# Mutating a minibinder against a Chroococcales protein

The target is a Chroococcales protein, or possibly one domain of it, listed under the name "Similarity".

Target sequence: MNTESVNFIKDHALILKEKYNESLAKINEADIKGEDSSFYKGQSLAYYDALDLIKSQVEAFGYNSKEVNLVVPEFGKQAT

Starting binder sequence: MSSFFESERARRRFARYPAEELLGYAEAGEELAEEASEEGSPSVSEEARRELREFYRRLAELARELA

A model of the two together, with the target as the first chain:
């Protein structure tokens, strides 16, 4: 991968991690309030899937996914 | 990335989730598709951006269909 592609994937992975973590916070907030958290669980699943997919594609092309910060969290746990 | 087999796997997986979770999924997918089409300068492969946009759009559409 060239430098531009690596930077794009790094930026995209960072955005996905942030959205995933935000959706987890919304699940927790809804649960604390006694509200239905299902919608936010759906969002967290989508962001998790996006991370997992991009990691799989990067690795399928023979690139090291760690170089672009594509460490997929355990579902339900915060991304680091 | 976007392939017939990916869509069929997603469909089988989505069948396991409650409707409200699928609606949340679809909203997130639509957001990602919109951001991929409207984000910044095309300083990277335009083709890669288009593939991501179409992939997220298709998953979001499928999730809404099954919700």
């Amino acid at each position: 991968m060239n430098t531009e592609s690596v930077n794009f994937i790094k930026d995209h992975a960072l955005i996905l991690k942030e959205k995933y973590n935000e959706s987890l916070a919304k699940i927790n907030e809804a649960d604390i309030k006694g509200e239905d958290s299902s919608f936010y669980k759906g969002q967290s699943l989508a962001y998790y899937d996006a991370l997992d997919l991009i990691k799989s594609q990067v690795e399928a092309f023979g690139y090291n996914s760690k170089e672009v910060n594509l460490v997929v969290p355990e579902f339900g746990k915060q991304a680091t | 990335m976007s392939s017939f087999f990916e869509s069929e796997r997603a469909r089988r997986r989505f069948a396991r989730y409650p409707a409200e979770e699928l609606l949340g999924y679809a909203e997130a997918g639509e957001e990602l598709a919109e951001e991929a089409s409207e984000e910044g300068s095309p300083s990277v492969s335009e083709e890669a951006r288009r593939e991501l946009r179409e992939f997220y759009r298709r998953l979001a559409e499928l999730a809404r269909e099954l919700a």

Every structure here is predicted, and every effect on binding is a computed judgement of the modelled interface, with nothing measured.

1. Q: What happens when the binder's second helix takes A28L, E31D and L32V?
A: The variant ranks far worse than the starting design, which remains the parent sequence. In the parent, Ala28 and Leu32 both lie against target Tyr47, while Glu31 hydrogen-bonds to that tyrosine and forms a salt bridge with target Lys19. The variant has no reliable predicted pose. Crowding at position 28 and lost reach at 31 and 32 are plausible causes.

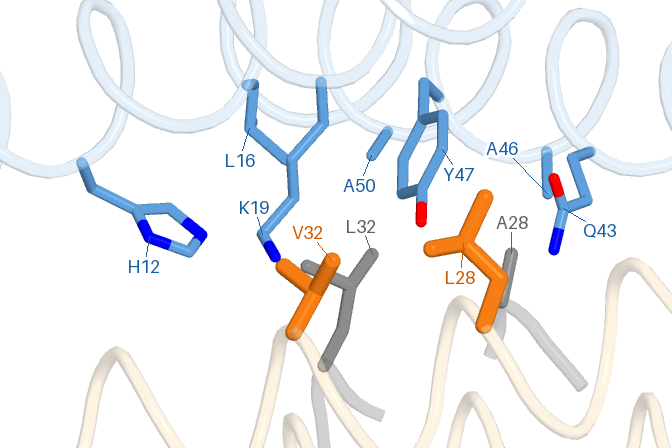
L32V and A28L laid onto the parent's pose near target Leu16, Gln43 and Tyr47, with old side chains gray, new ones orange and target residues blue. Only one of the repeated predictions is pictured each time, with dashes for its possible hydrogen bonds; a bond that most other predictions lack is treated as absent in the text.

2. Q: How does the binder fare with E20Y and Y25R?
A: It ranks far worse. The parent's Glu20 touches target Ser38 and Phe39, and its Tyr25 covers target Gly42, Leu45 and Ala46 while hydrogen-bonding to Asp49. The variant cannot be placed with confidence. Arginine could pair with the aspartate, but may be a poor substitute for a flat ring on this surface.

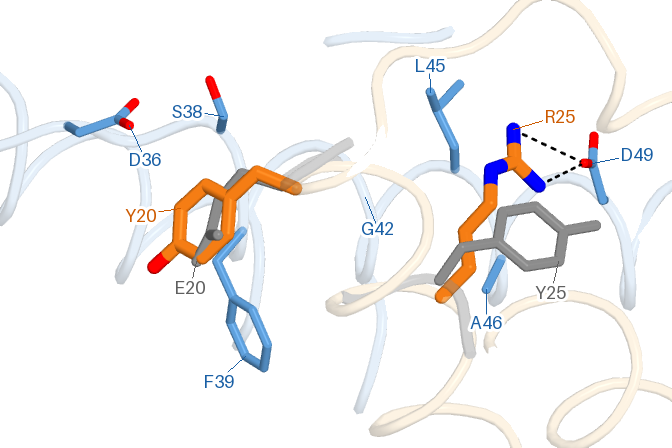
Y25R and E20Y with target Ser38, Phe39, Leu45 and Asp49.

3. Q: What about F5Q, A36L and R49F, one in each binder helix?
A: This variant ranks better and becomes the parent sequence. Leu36 reaches target Phe8 and His12, where alanine made no steady contact, and Phe49 takes over from arginine against the same Phe8. Binder position 5 still has no steady contact, while binder Arg13 gains one with target Leu45. More nonpolar cover for target Phe8 is a likely explanation, though no mutation is tested alone.

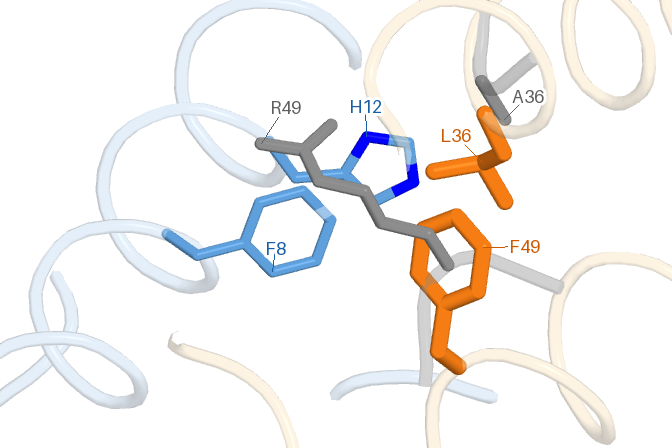
A36L and R49F with target Phe8 and His12.

4. Q: Where do G24P, Y25F and Y56W leave the binder?
A: They leave it ranked far worse, with no dependable pose. In the parent, Gly24 grazes target Phe39, Gly42 and Gln43, while Tyr25 and Tyr56 hydrogen-bond to target Asp49 and His12, respectively. Both hydroxyls disappear, and proline tends to disrupt a helix, so any of these mutations could be responsible.

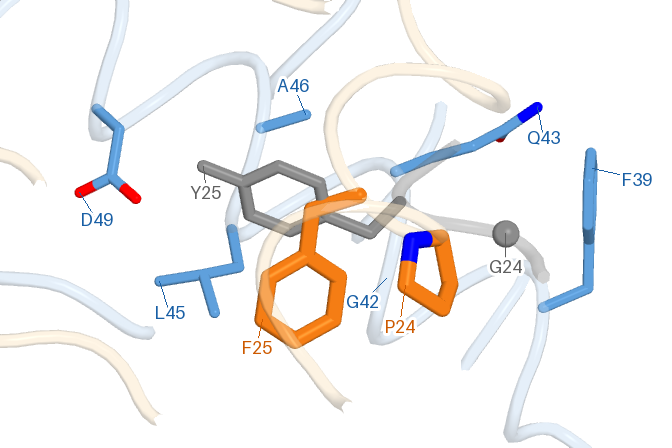
Y25F and G24P with target Phe39, Gly42, Leu45 and Asp49.

5. Q: Suppose G24P and Y25F come with R13E instead?
A: Again the ranking is far worse. Binder Arg13 forms a salt bridge with target Asp49 in the parent, and glutamate would bring like charges together just as Y25F removes another bond to that aspartate. This remains an inference, because the variant's placement is uncertain.

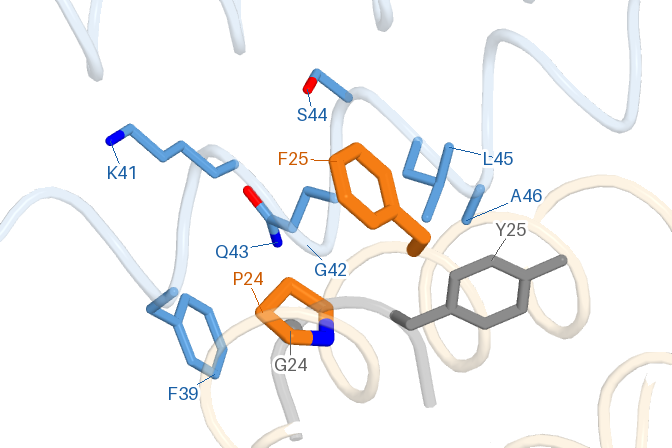
Y25F and G24P laid onto the parent's pose near target Phe39, Gly42 and Leu45.

6. Q: And if Y25F is combined with Y17I and E35D?
A: The variant ranks far worse and has no convincing pose. The parent's Tyr17 rests on target Leu45, and its Glu35 pairs with target Lys19; shorter replacements might miss both. Y25F now appears in a losing variant without proline, which casts suspicion on the missing hydroxyl without proving the case.

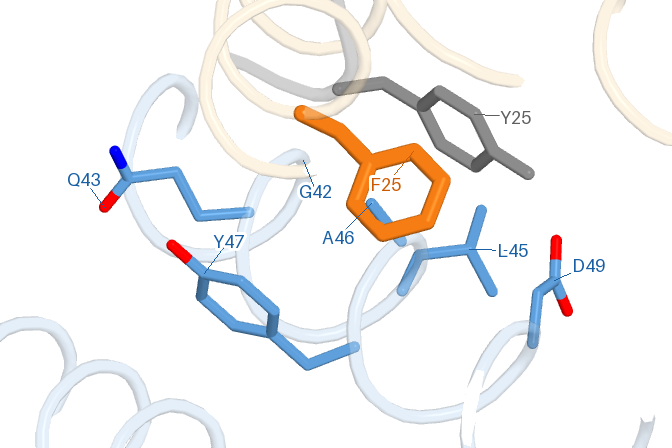
Y25F laid onto the parent's pose near target Leu45, Ala46 and Asp49.

7. Q: What do G24Y, S43H and V44I do to the binder?
A: They make it rank far worse. In the parent's loop, Ser43 touches target Glu4 and Val44 touches target Phe8, but the new contacts cannot be read reliably. Binder Gly24 already skims the target without a side chain, so there may be no room for tyrosine.

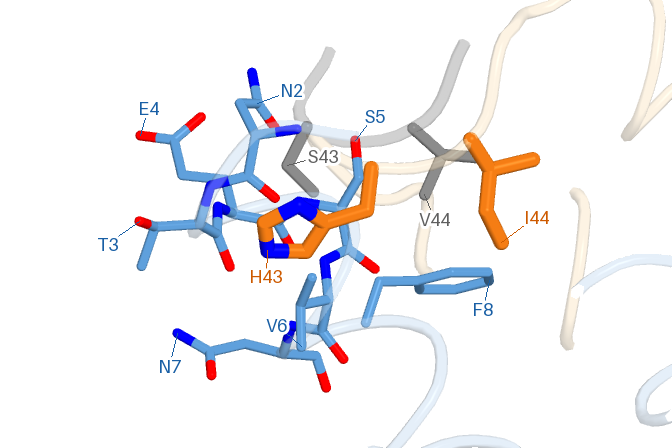
V44I and S43H laid onto the parent's pose near target Glu4, Ser5 and Phe8.

8. Q: How do the binder mutations R13M, V44A and E51L compare with the parent?
A: Together they rank far worse, and the prediction settles on no clear pose. Methionine cannot keep Arg13's salt bridge to target Asp49, nor leucine Glu51's hydrogen bond to target Gln57. Alanine also offers target Phe8 less surface than valine. These possible costs cannot be separated here.

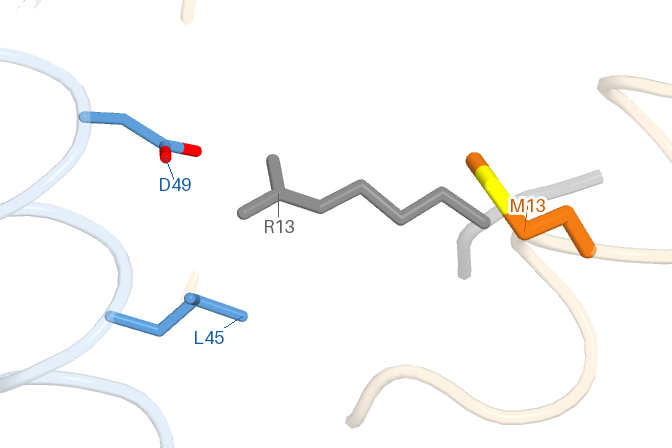
R13M laid onto the parent's pose near target Leu45 and Asp49.

9. Q: What follows from R13T, E31D and S43K in the binder?
A: A far worse ranking follows. Thr13 loses arginine's contacts with target Leu45 and Asp49, and Asp31 loses glutamate's bonds to target Lys19 and Tyr47. Binder Glu27 also drops its hydrogen bond to target Gln43, while Lys43, like the serine it replaces, touches target Glu4. Aspartate keeps glutamate's charge but is one carbon shorter, which suggests that reach matters as well as charge.

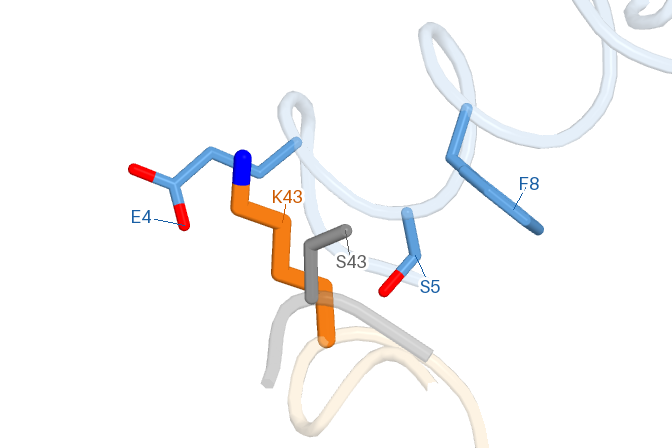
S43K with target Glu4, Ser5 and Phe8.

10. Q: How does a binder carrying G24A, Y25F and F49R rank?
A: Far worse, and without a trustworthy pose. F49R puts the original arginine back in place of a ring that lies against target Phe8, and Y25F again removes the hydroxyl that bonds to target Asp49. Alanine usually suits a helix, but even its methyl group might crowd the close approach at binder position 24.

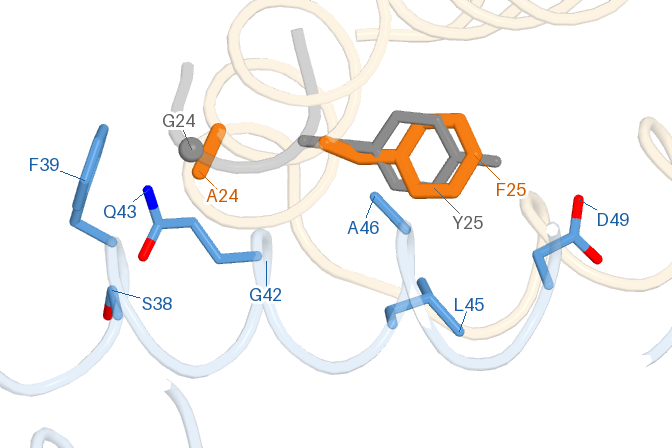
Y25F and G24A with target Phe39, Gly42, Gln43 and Asp49.

11. Q: What is the effect of G29W with L36N?
A: The variant ranks far worse. Unlike glycine, binder Trp29 contacts target Ala46, Asp49 and Ala50, and binder Phe49 gains target His12. However, Asn36 gives up leucine's contacts with target Phe8 and His12. Binder Arg13 also leaves target Leu45, binder Tyr25 no longer presses against target Asp49, and binder Tyr56 loses its hydrogen bond to target His12. The bulky ring may win its contacts by displacing its neighbours.

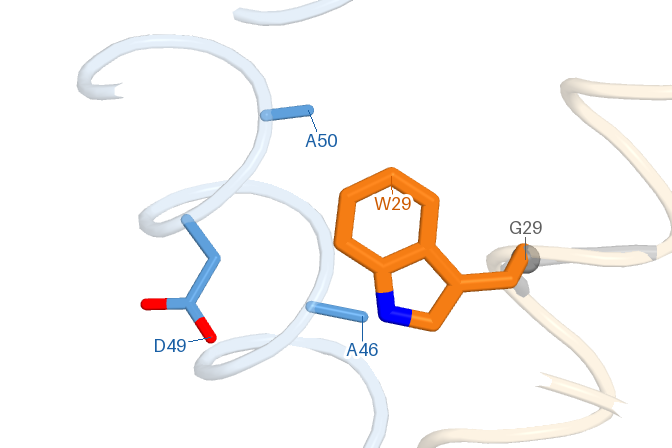
G29W with target Ala46, Asp49 and Ala50.

12. Q: Where does the binder stand after Y25R, L32H and F49V?
A: It ranks far worse, with its position on the target unresolved. The mutations remove the ring over target Gly42 and Ala46, put a polar group where leucine meets target Leu16, Lys19 and Tyr47, and shrink a partner of target Phe8. Poorer nonpolar packing is a reasonable guess.

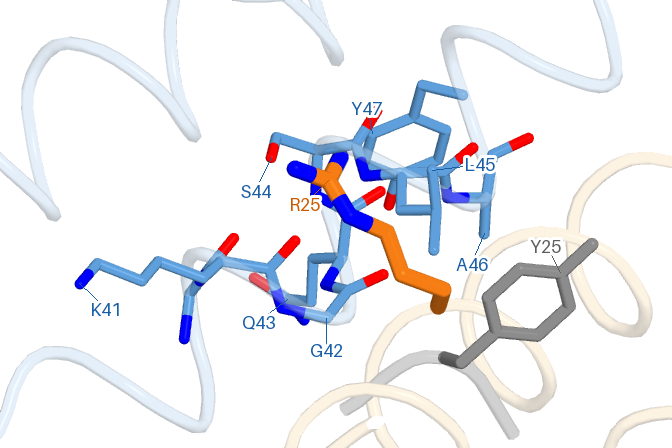
Y25R laid onto the parent's pose near target Gly42, Leu45 and Ala46.

13. Q: What if the binder takes E35Q and E39K?
A: It ranks about the same, and the parent sequence is kept. Gln35 only brushes target Lys19, where glutamate formed a salt bridge, and binder position 39 has no steady contact before or after. That bridge appears dispensable, perhaps because binder Glu31 also pairs with the lysine.

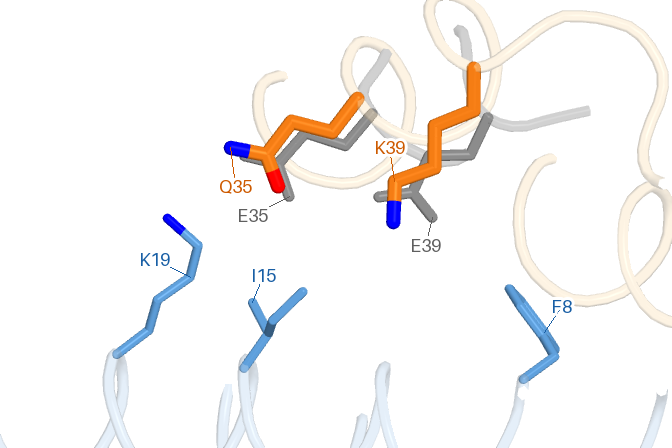
E35Q and E39K with target Phe8, Ile15 and Lys19.

14. Q: How do R13D, G24P and V44A play out?
A: The variant ranks far worse and yields no reliable complex. An acid replaces the binder arginine that pairs with target Asp49, proline enters the second helix, and the side chain next to target Phe8 shrinks. Charge repulsion and a distorted helix are both plausible causes.

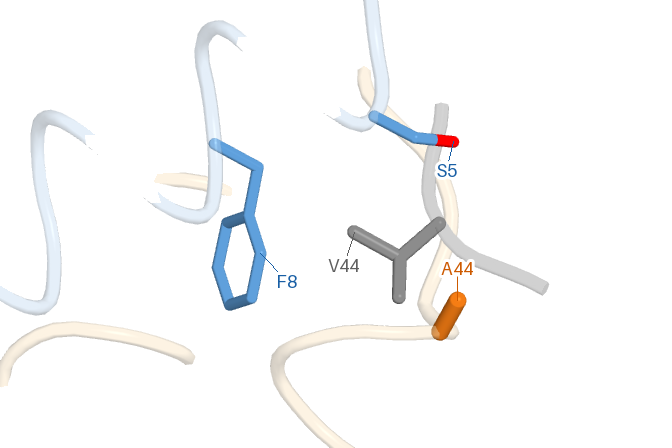
V44A laid onto the parent's pose near target Ser5 and Phe8.

15. Q: What comes of G24Q, E31L and L52P?
A: The binder ranks far worse, and its pose is in doubt. The parent's Leu52 sits against target Leu53 and Ile54, and proline there may bend the binder's third helix. Binder Leu31 cannot make glutamate's bonds to target Lys19 and Tyr47, and glutamine adds bulk at the closely set binder position 24.

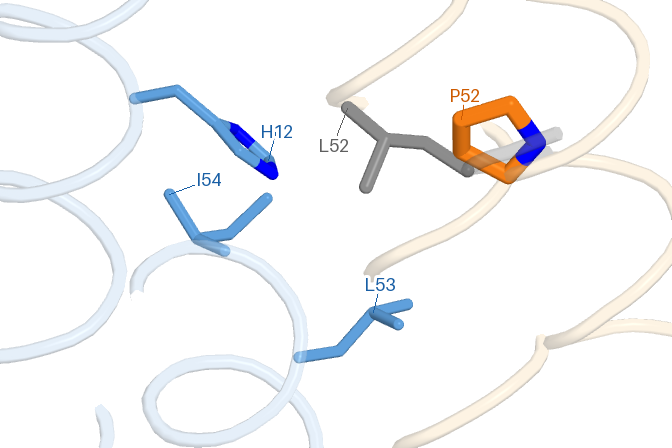
L52P laid onto the parent's pose near target His12, Leu53 and Ile54.

16. Q: How does the binder respond to V44K and A48T?
A: It ranks better, and both mutations pass into the parent sequence. Lys44 gives up valine's contact with target Phe8 and finds no steady partner, whereas Thr48 reaches target Phe61, which alanine did not. Binder Phe49 adds contacts with target Ser5 and Ile9. The gain may come from a closer fit of the third helix, and binder Val44 is evidently not essential.

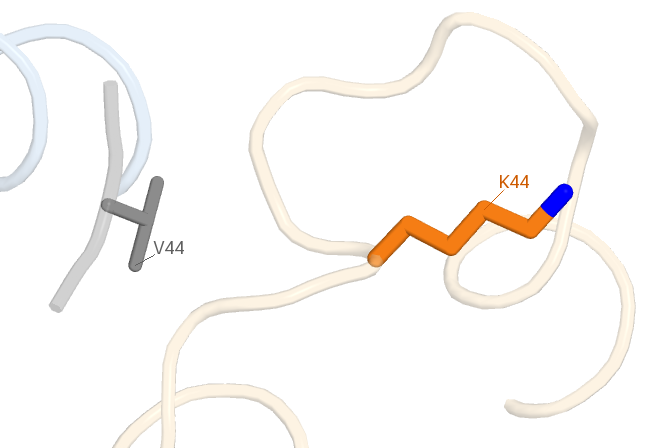
V44K, with the previous binder laid onto the new pose and no target residue near enough to draw.

17. Q: What do E39R, K44R and E51F bring to the binder?
A: The variant ranks better and becomes the parent sequence. Arg44 lies against target Glu4 and makes backbone hydrogen bonds with target Asn2, Glu4 and Ser5, where lysine had no steady contact. Phe51 rests on target Leu53 and Gln57, whereas glutamate only grazed the latter. Arg39 makes slight new contact with target Phe8, His12 and Ile15. Binder Ser45 now bonds to the backbone of target Glu4 and Ser5 and touches Phe8, although the contacts just gained by binder Thr48 and Phe49 are lost. Loop anchoring and aromatic packing may both contribute.

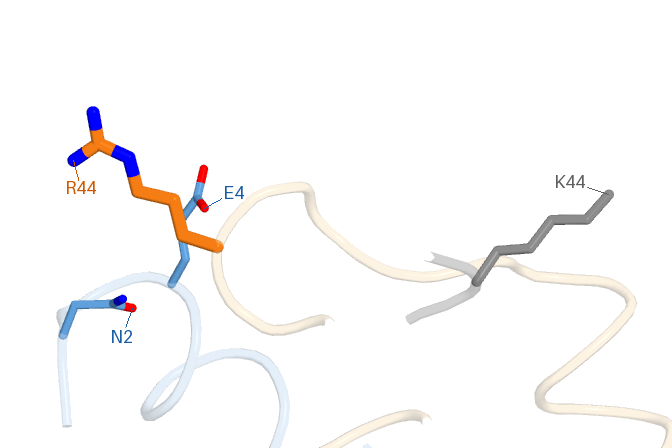
K44R near target Asn2 and Glu4, with the previous binder laid onto the new pose.

The best design is variant 17, which carries F5Q, A36L, E39R, V44R, A48T, R49F and E51F relative to the start. It ranks far better than the starting design, and its interface is predicted with confidence.

Final binder sequence: MSSFQESERARRRFARYPAEELLGYAEAGEELAEELSERGSPSRSEETFRFLREFYRRLAELARELA

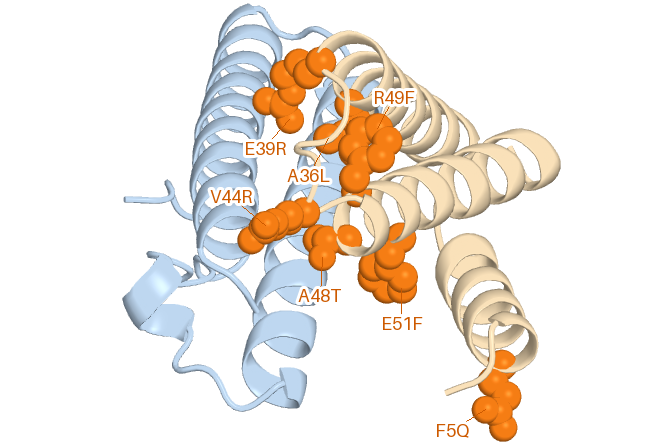
The final complex, with the target pale blue, the binder pale orange and side chains that differ from the start as orange spheres.

The predictions favor keeping the core contacts of the binder's second helix: Tyr25 over target Gly42, Leu45 and Ala46 with its hydroxyl on Asp49, small Ala28 and nonpolar Leu32 against target Tyr47, and Glu31 reaching target Lys19 and Tyr47. Binder Arg13 supplies a long, positive partner for target Asp49, and binder Tyr56 bonds to target His12. Around this core, they favor nonpolar side chains at binder positions 36 and 49 against target Phe8, an aromatic ring at binder position 51 near target Leu53, and a binder loop in which Arg44 and Ser45 hydrogen-bond to the target's N-terminal end.

The predictions disfavor proline in the contacting helices, larger residues at binder Gly24 and Gly29, shorter or uncharged ones at binder positions 13 and 31, and replacement of binder Tyr25, even by phenylalanine. Because every variant combines mutations, each of these preferences is an inference from the overall pattern.